The target was a bacterial YHS domain-containing protein. Its site combined loops bearing acidic residues, a methionine, cysteines and tyrosines with a helical stretch rich in lysine and arginine.

Target sequence: MKLFLIPLISFLYIAISNAENKECPIMVGDEIDEEEVVEFEGKKVYFCCTACVKIWDKNPKYIIKAMPKLLPQFSGMDEKLGLDKVELLDQRMCPVYNERLVTPDSPTVEVEGKTVYLYNKSALRRFNKSPEKYIEKAIKEGLLPQLAKKG

The starting design was a helical minibinder of 84 residues: GALDLLERLERRLRNRKDRKMRELLSRIRSHLERRERNGSSSAASEEARKKLRRLLYKLMDMVDEIDEDGAEIVDRIYDEAFGE

Predicted complex (target, then binder):
Amino acid sequence: MKLFLIPLISFLYIAISNAENKECPIMVGDEIDEEEVVEFEGKKVYFCCTACVKIWDKNPKYIIKAMPKLLPQFSGMDEKLGLDKVELLDQRMCPVYNERLVTPDSPTVEVEGKTVYLYNKSALRRFNKSPEKYIEKAIKEGLLPQLAKKG
Amino acid sequence: GALDLLERLERRLRNRKDRKMRELLSRIRSHLERRERNGSSSAASEEARKKLRRLLYKLMDMVDEIDEDGAEIVDRIYDEAFGE
């Protein structure tokens, strides 16, 4: 009778509390590695590699706000996490490694007075070898909206 | 070609005892060998191409932390594999 409602509510709460991401939120499309895990706000977060764990550790709230569909364990927690105070970059992905998220902590270059973010040192090195190529391609693909507005 | 560059990279890294890196190198070699035999014009070939790109990205991250000259070789492998 009344016990039926109590178990149902508990089951729903446990399921919501234990939601886990199934792919890396930083290297989009990559499988997770169960050994690459952190805990944040009582939730487990999985990554494809150690480099992604290090990026997460620098700014987890930014990544949660930037990639909400890949982090279902934080659904509905915007107020608790203070995500209204997190400002997203205009740029989401790296112009060199197009499936990799950039953050405010990512390396930068200045292009025509605008800040362009690059995933890591390797992306910066590749970008600097052929900056016009990566800029042209990235603008065409909509990856650098901060440059396209002067269109 | 890309397999020759991978062999050079493997020689540079031969004394590294990183299991994940060794598995990654082995997976990349298998992809490059299969790709050289089979060409690249089918849907299955497109999925294999995406997988190889992701493996090379991960290898770059690992090698860039320990061997800058090795990271340059990874860049060249990528350019050979994807026409850059």

All structures and binding outcomes described here were computed, and none was measured. Each step made one mutation in the template, meaning the best design up to that point.

The first step put isoleucine in place of Tyr57, on the binder's third helix, and predicted affinity rose sharply. The tyrosine had rested against target Tyr97 and Arg100, with a backbone hydrogen bond to the latter. Isoleucine kept Tyr97 and reached target Tyr119 instead, suggesting that a compact, branched side chain fitted better among these rings. Nearby, binder Arg54 switched its salt bridge from target Asp30 to Glu99, and binder Lys58 gained contact with target Met27. This design became the template.

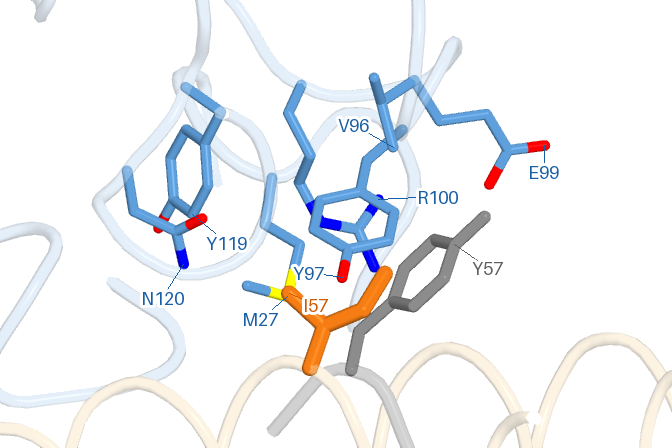
Isoleucine in place of Tyr57 near target Tyr97, Arg100 and Tyr119, with the old side chain gray, the new one orange and target residues blue. Throughout, dashed lines are the polar contacts of just the one model drawn; the text follows the consensus of the predictions, so the two can differ.

With glutamine in place of Lys58, the next binder residue, the modelled interaction got weaker. Lysine had lain along target Met27, Cys48 and Cys49 while its charged tip paired with Asp30. Glutamine still met Met27 and Cys49, but lost Cys48 and the salt bridge. A shorter, neutral side chain apparently could not do both of lysine's jobs, so the mutation was dropped.

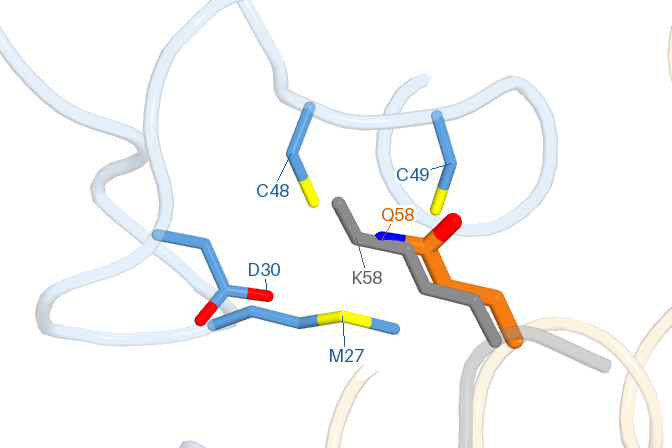
Glutamine in place of Lys58, with target Met27, Asp30, Cys48 and Cys49.

Glutamate in place of Asp64, further along the third helix, left predicted affinity about the same. Aspartate had touched target Lys121 and formed a salt bridge with Arg125, whereas the longer glutamate paired with both. An added ion pair often yields little, because the charges give up water and the side chains lose freedom. The template kept Asp64.

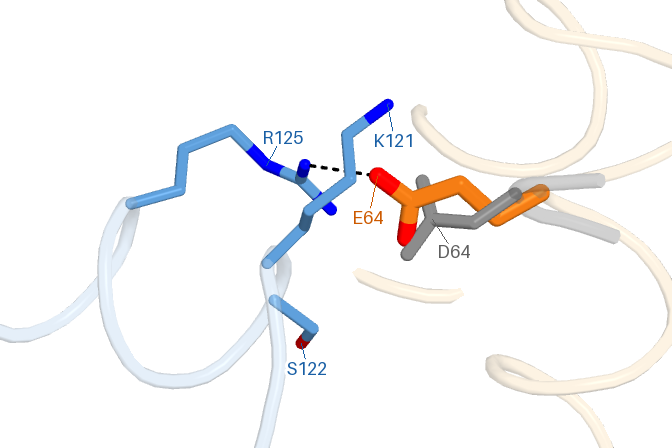
Glutamate in place of Asp64, beside target Lys121, Ser122 and Arg125.

Next came leucine in place of Lys58, and predicted affinity fell steeply. Like glutamine, leucine retained target Met27 and Cys49 while losing Cys48 and Asp30. Binder Ile57 also came away from target Tyr119. Together, the two replacements suggested that nonpolar contact alone was not enough here and that the positive charge mattered. Lysine stayed.

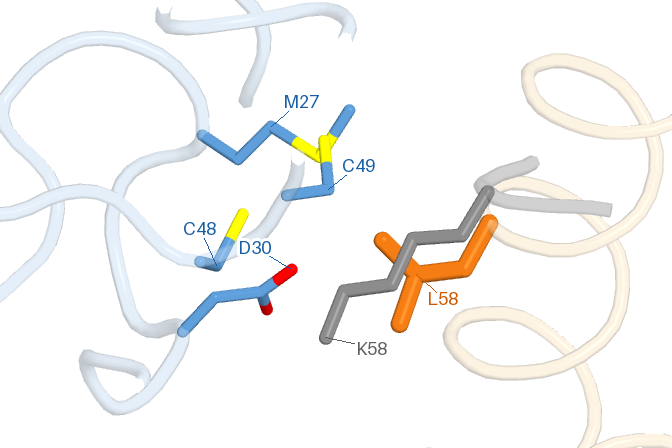
Leucine in place of Lys58, shown with target Met27, Asp30, Cys48 and Cys49.

Phenylalanine in place of Asp61, also on the third helix, made the modelled interaction much weaker. Aspartate had sat against target Ala51 and hydrogen bonded to Tyr119 and Asn120. The ring touched Ala51 and Asn120 but could not supply those bonds. Its bulk may also have disturbed its neighbors, since binder Ile57 lost target Tyr119 and binder Lys58 lost target Met27 and Asp30. It was not kept.

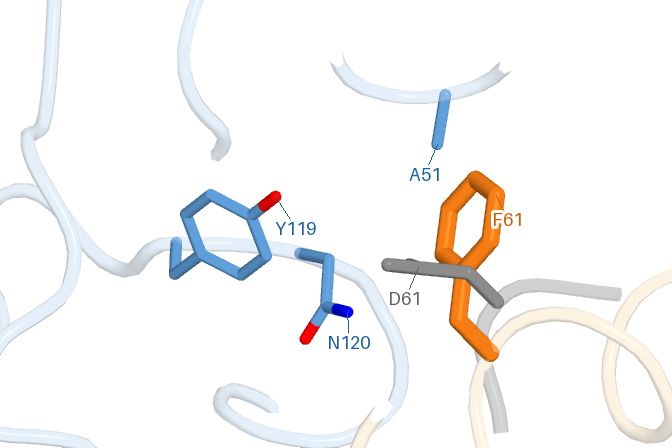
Phenylalanine in place of Asp61, near target Ala51, Tyr119 and Asn120.

At the binder's C-terminal loop, asparagine in place of Glu84 produced no real change in predicted affinity. The glutamate's hydrogen bond to target Tyr134 disappeared, and asparagine found no lasting partner. Either that bond was worth little or new contacts elsewhere, such as binder Asp61 pairing with target Arg100, made up for it. The template was unchanged.

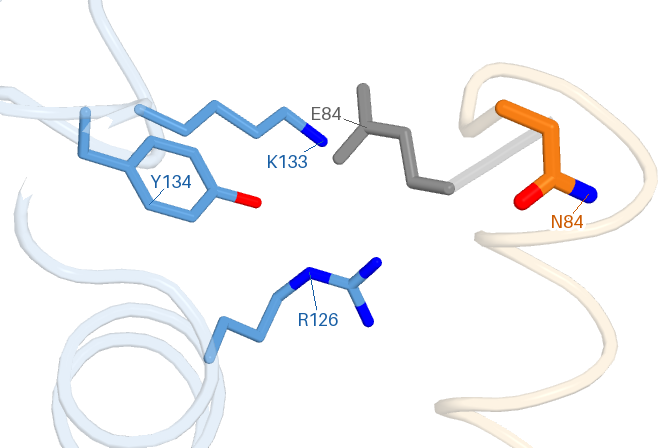
Asparagine in place of Glu84, with target Arg126, Lys133 and Tyr134.

Predicted affinity held steady with glutamate in place of Asp79, on the binder's fourth helix. The salt bridge to target Arg126 survived, and the longer side chain also reached target Lys129. As at binder position 64, lengthening an acid that already had a partner brought no clear benefit, and aspartate was retained.

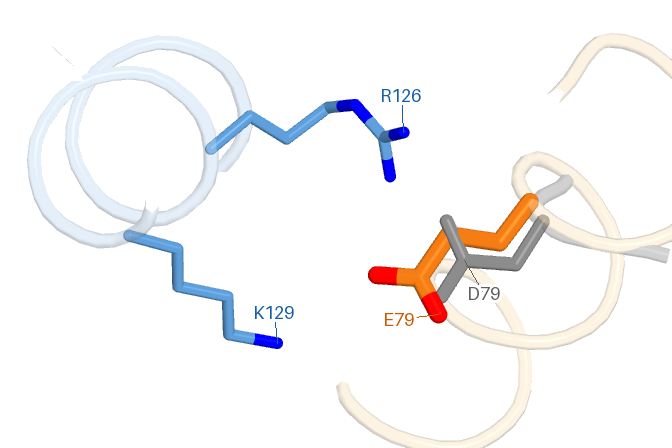
Glutamate in place of Asp79, beside target Arg126 and Lys129.

On the same helix, lysine in place of Asp75 decreased predicted affinity greatly. Aspartate had made a salt bridge with target Arg125 and a backbone hydrogen bond with Arg126. Lysine lost both and brought a positive charge close to target Arg126 and Lys129. Turning attraction into repulsion was the likely cost, and the mutation was discarded.

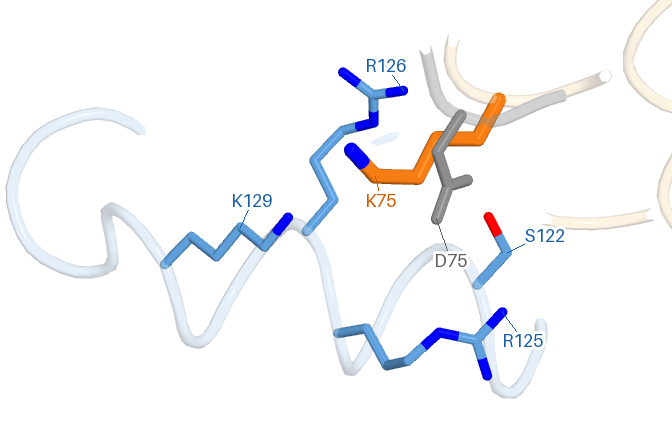
Lysine in place of Asp75, with target Ser122, Arg125, Arg126 and Lys129.

When leucine went in place of Asp61, the modelled interaction became far weaker. Leucine leaned on target Met27 and Tyr119, but the hydrogen bonds to Tyr119 and Asn120 were gone. Binder Ile57 again lost target Tyr119, and binder Asp64 lost its bridge to target Arg125. Hydrophobic contact seemed a poor substitute for the aspartate's polar bonds, so Asp61 remained.

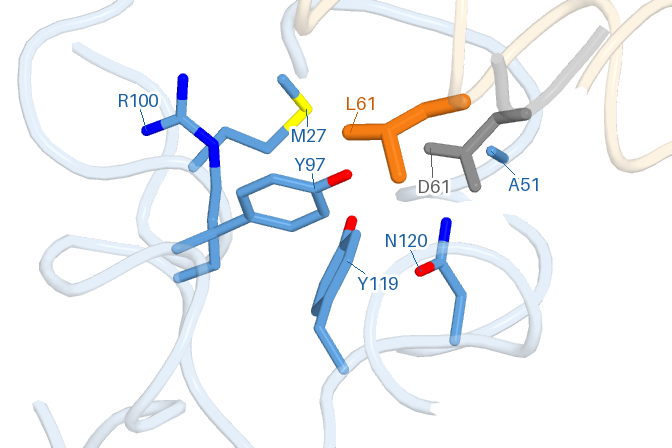
Leucine in place of Asp61, among target Met27, Ala51, Tyr119 and Asn120.

Valine in place of Met60, on the third helix, increased predicted affinity. Methionine had contacted target Tyr97 and Ser122, and valine kept only Ser122. Elsewhere, binder Glu65 gained a salt bridge with target Lys54, and binder Asp75 a hydrogen bond to target Ser122. The smaller side chain may have let the helices settle better, but both new contacts had also appeared in steps that brought no gain, so they did not fully explain this one. The template now carried Ile57 and Val60.

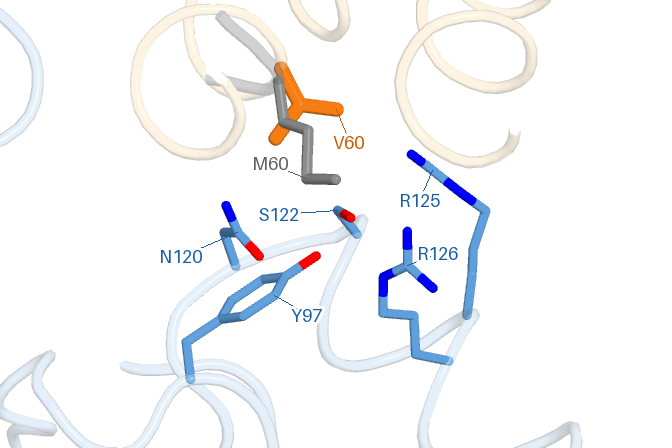
Valine in place of Met60, near target Tyr97, Asn120 and Ser122.

Aspartate in place of Arg22, on the binder's second helix, left the modelled interaction essentially as it was. Neither side chain made a persistent contact with the target, which probably explained why even a charge reversal went unnoticed. It was not carried forward.

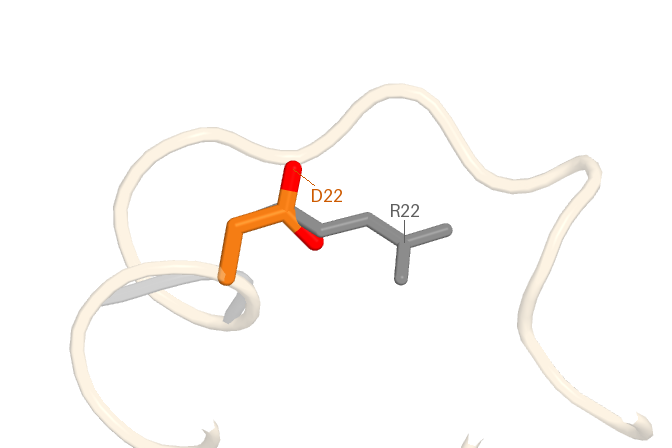
Aspartate in place of Arg22, with no target residue near enough to be drawn.

With phenylalanine in place of Ile57, predicted affinity fell by a wide margin. In the template, isoleucine nestled against target Met27, Tyr97 and Tyr119. Phenylalanine lay against Tyr97 and Arg100, much as the original tyrosine had. Binder Lys58 also lost its bridge to target Asp30, and binder Asp61 its hydrogen bond to target Tyr119. An aromatic ring seemed to fit poorly with or without a hydroxyl, and isoleucine stayed.

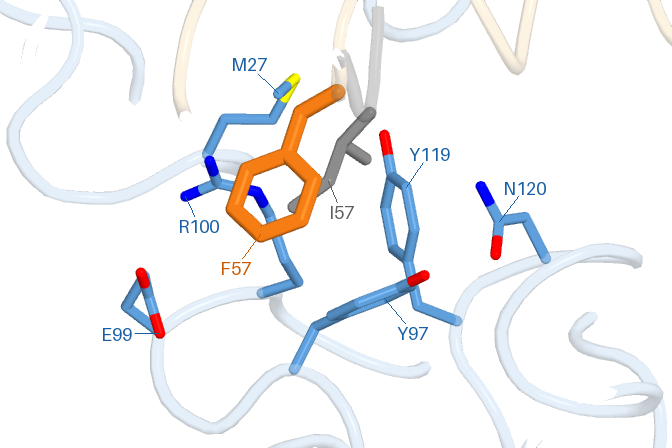
Phenylalanine in place of Ile57, with target Met27, Tyr97, Arg100 and Tyr119.

Tyrosine in place of Asp75 weakened the modelled interaction considerably. The new side chain was well engaged, touching target Tyr97, Ser122 and Arg126 and hydrogen bonding to Tyr97 and the backbone of Ser122 and Ala123. However, the aspartate's bridge to target Arg125 was gone, and binder Ile57 and Val60 lost target Tyr119 and Ser122, respectively. The added contacts apparently could not repay the missing charge and disturbed packing, so the template kept Asp75.

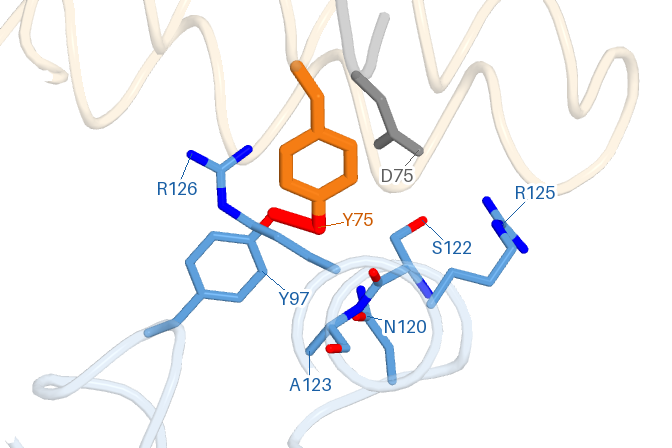
Tyrosine in place of Asp75, among target Tyr97, Ser122, Ala123, Arg125 and Arg126.

Putting alanine in place of Asp61 decreased predicted affinity. Alanine only grazed target Ala51 and Asn120 and lacked the hydrogen bonds to Tyr119 and Asn120, while the rest of the interface held. That made it the cleanest evidence that the aspartate's own contacts mattered. The larger losses with phenylalanine and leucine probably reflected an added penalty for bulk. Aspartate was again retained.

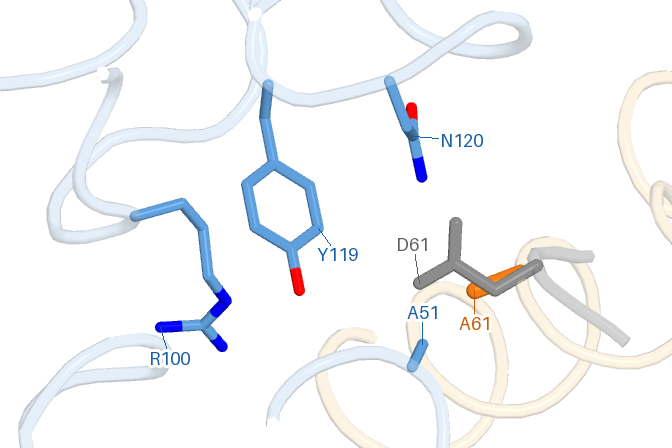
Alanine in place of Asp61, beside target Ala51, Tyr119 and Asn120.

On the second helix, tyrosine in place of Lys20 brought a large fall in predicted affinity. Lysine had formed salt bridges with an acidic target loop, at Asp33, Glu35 and Glu36. The neutral ring left that cluster and merely brushed target Cys48 and Cys49. Losing the charge pairing was the likely cause, and the mutation was set aside.

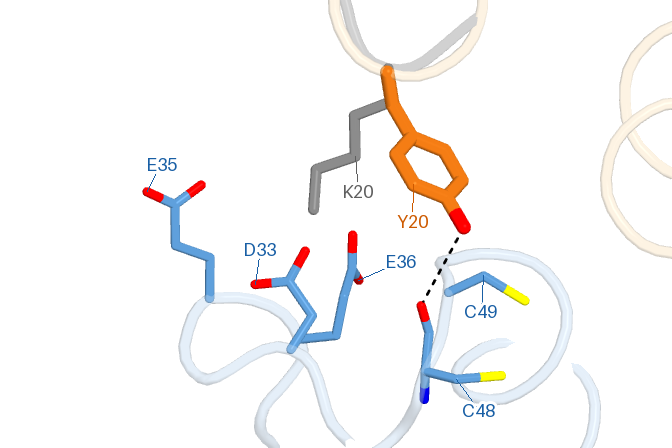
Tyrosine in place of Lys20, with target Asp33, Glu35, Glu36, Cys48 and Cys49.

Methionine in place of Ile57 made the modelled interaction weaker. It preserved contact with target Met27 and Tyr97 but traded Tyr119 for Arg100. Tyrosine, phenylalanine and methionine had thus all reached Arg100, missed Tyr119 and fared worse than isoleucine, which pointed to shape as well as hydrophobicity. Ile57 kept its place.

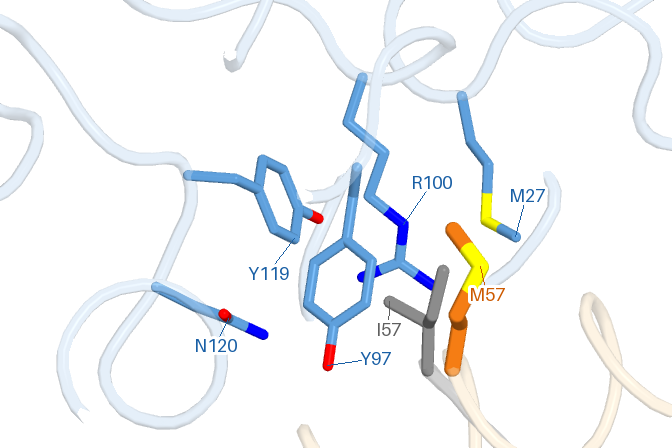
Methionine in place of Ile57, near target Met27, Tyr97, Arg100 and Tyr119.

With leucine in place of Lys20, predicted affinity decreased. Leucine settled against target Cys49 and gave up the bridges to Asp33, Glu35 and Glu36. It cost less than tyrosine had, but both results suggested that this position needed a positive charge facing the acidic loop. The template kept lysine.

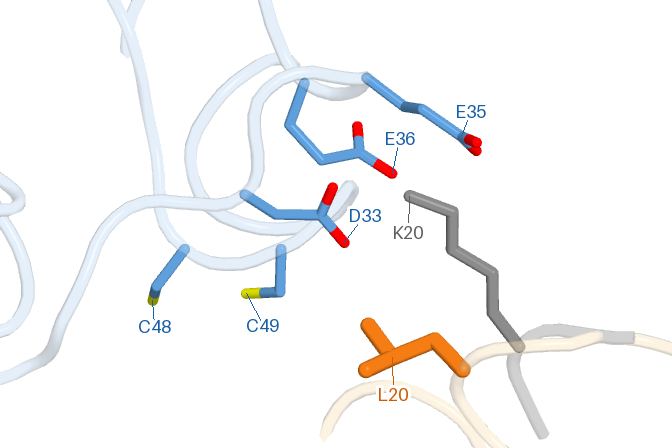
Leucine in place of Lys20, shown with target Asp33, Glu35, Glu36 and Cys49.

Leucine in place of Arg27, also on the binder's second helix, had no appreciable effect on predicted affinity. Neither residue engaged the target consistently, so there was presumably little to gain or lose. Arginine was left in.

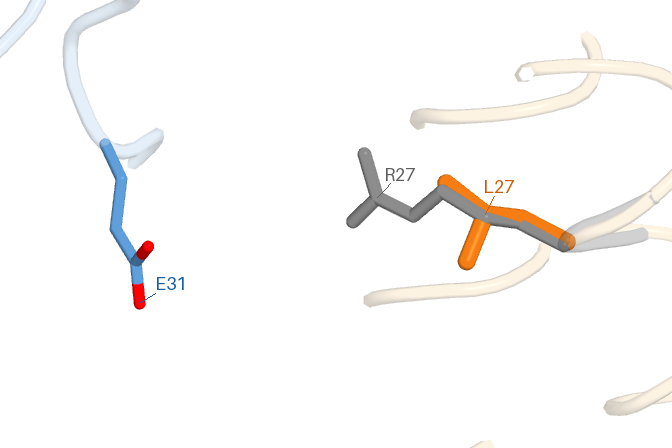
Leucine in place of Arg27, with target Glu31.

Valine in place of Arg54, on the binder's third helix, left the modelled interaction about as strong as before. Arginine had contacted target Met27, Gly29 and Asp30, hydrogen bonded to the Gly29 backbone and paired with Glu99. Valine touched only Asp30, while binder Asp61 gained some packing against target Asn120. The contacts did not explain why so much could be lost so cheaply. The result did caution against crediting the Glu99 bridge for the gain in the first step. Valine was not adopted.

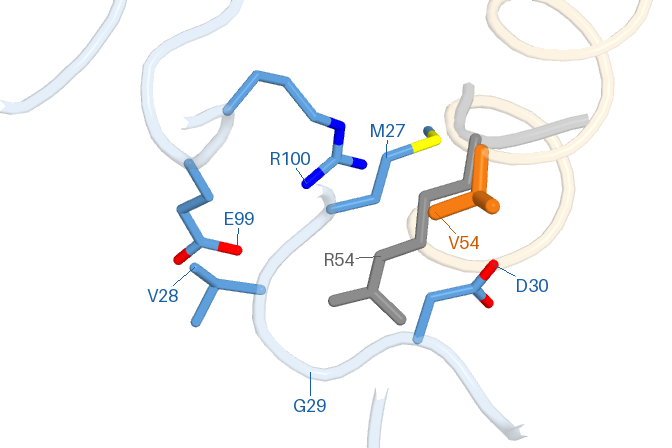
Valine in place of binder Arg54, near target Met27, Gly29, Asp30 and Glu99.

The best design overall carried isoleucine in place of Tyr57 and valine in place of Met60. Its predicted affinity was far higher than that of the starting design, and its interface was modelled with confidence.

Final sequence: GALDLLERLERRLRNRKDRKMRELLSRIRSHLERRERNGSSSAASEEARKKLRRLLIKLVDMVDEIDEDGAEIVDRIYDEAFGE

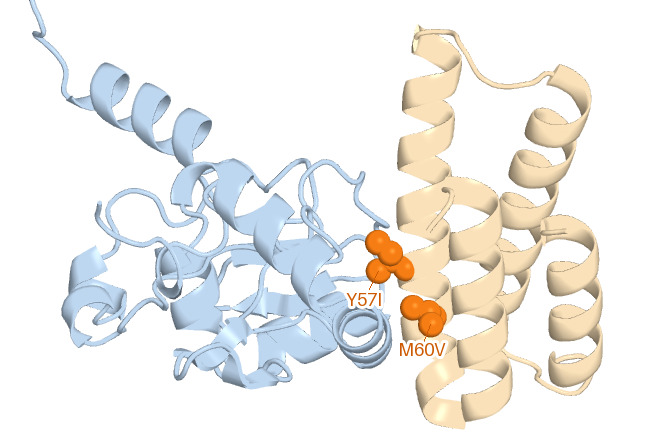
The whole final complex, with the target pale blue, the binder pale orange and the changed side chains, Ile57 and Val60, as orange spheres.

For this target, the predictions favored compact hydrophobic side chains on the binder's third helix, supported by well-matched polar ones. Binder position 57 did best with isoleucine against target Met27, Tyr97 and Tyr119, and position 60 did better with valine than methionine beside target Ser122. Position 61 favored aspartate, small and able to hydrogen bond with target Tyr119 and Asn120. Lysines at binder positions 20 and 58 suited the target's acidic residues from Asp30 to Glu36, while aspartate at binder position 75 suited the basic helix around target Arg125.

The predictions disfavored aromatic or longer side chains at binder position 57, nonpolar ones at 61, neutral ones at 20 or 58, and a positive charge or a large ring at 75. They were largely indifferent to the mutations tried at binder positions 22, 27, 54, 64, 79 and 84. Overall, they favored a close fit at positions 57 and 60 with the polar contacts of 20, 58, 61 and 75 left intact.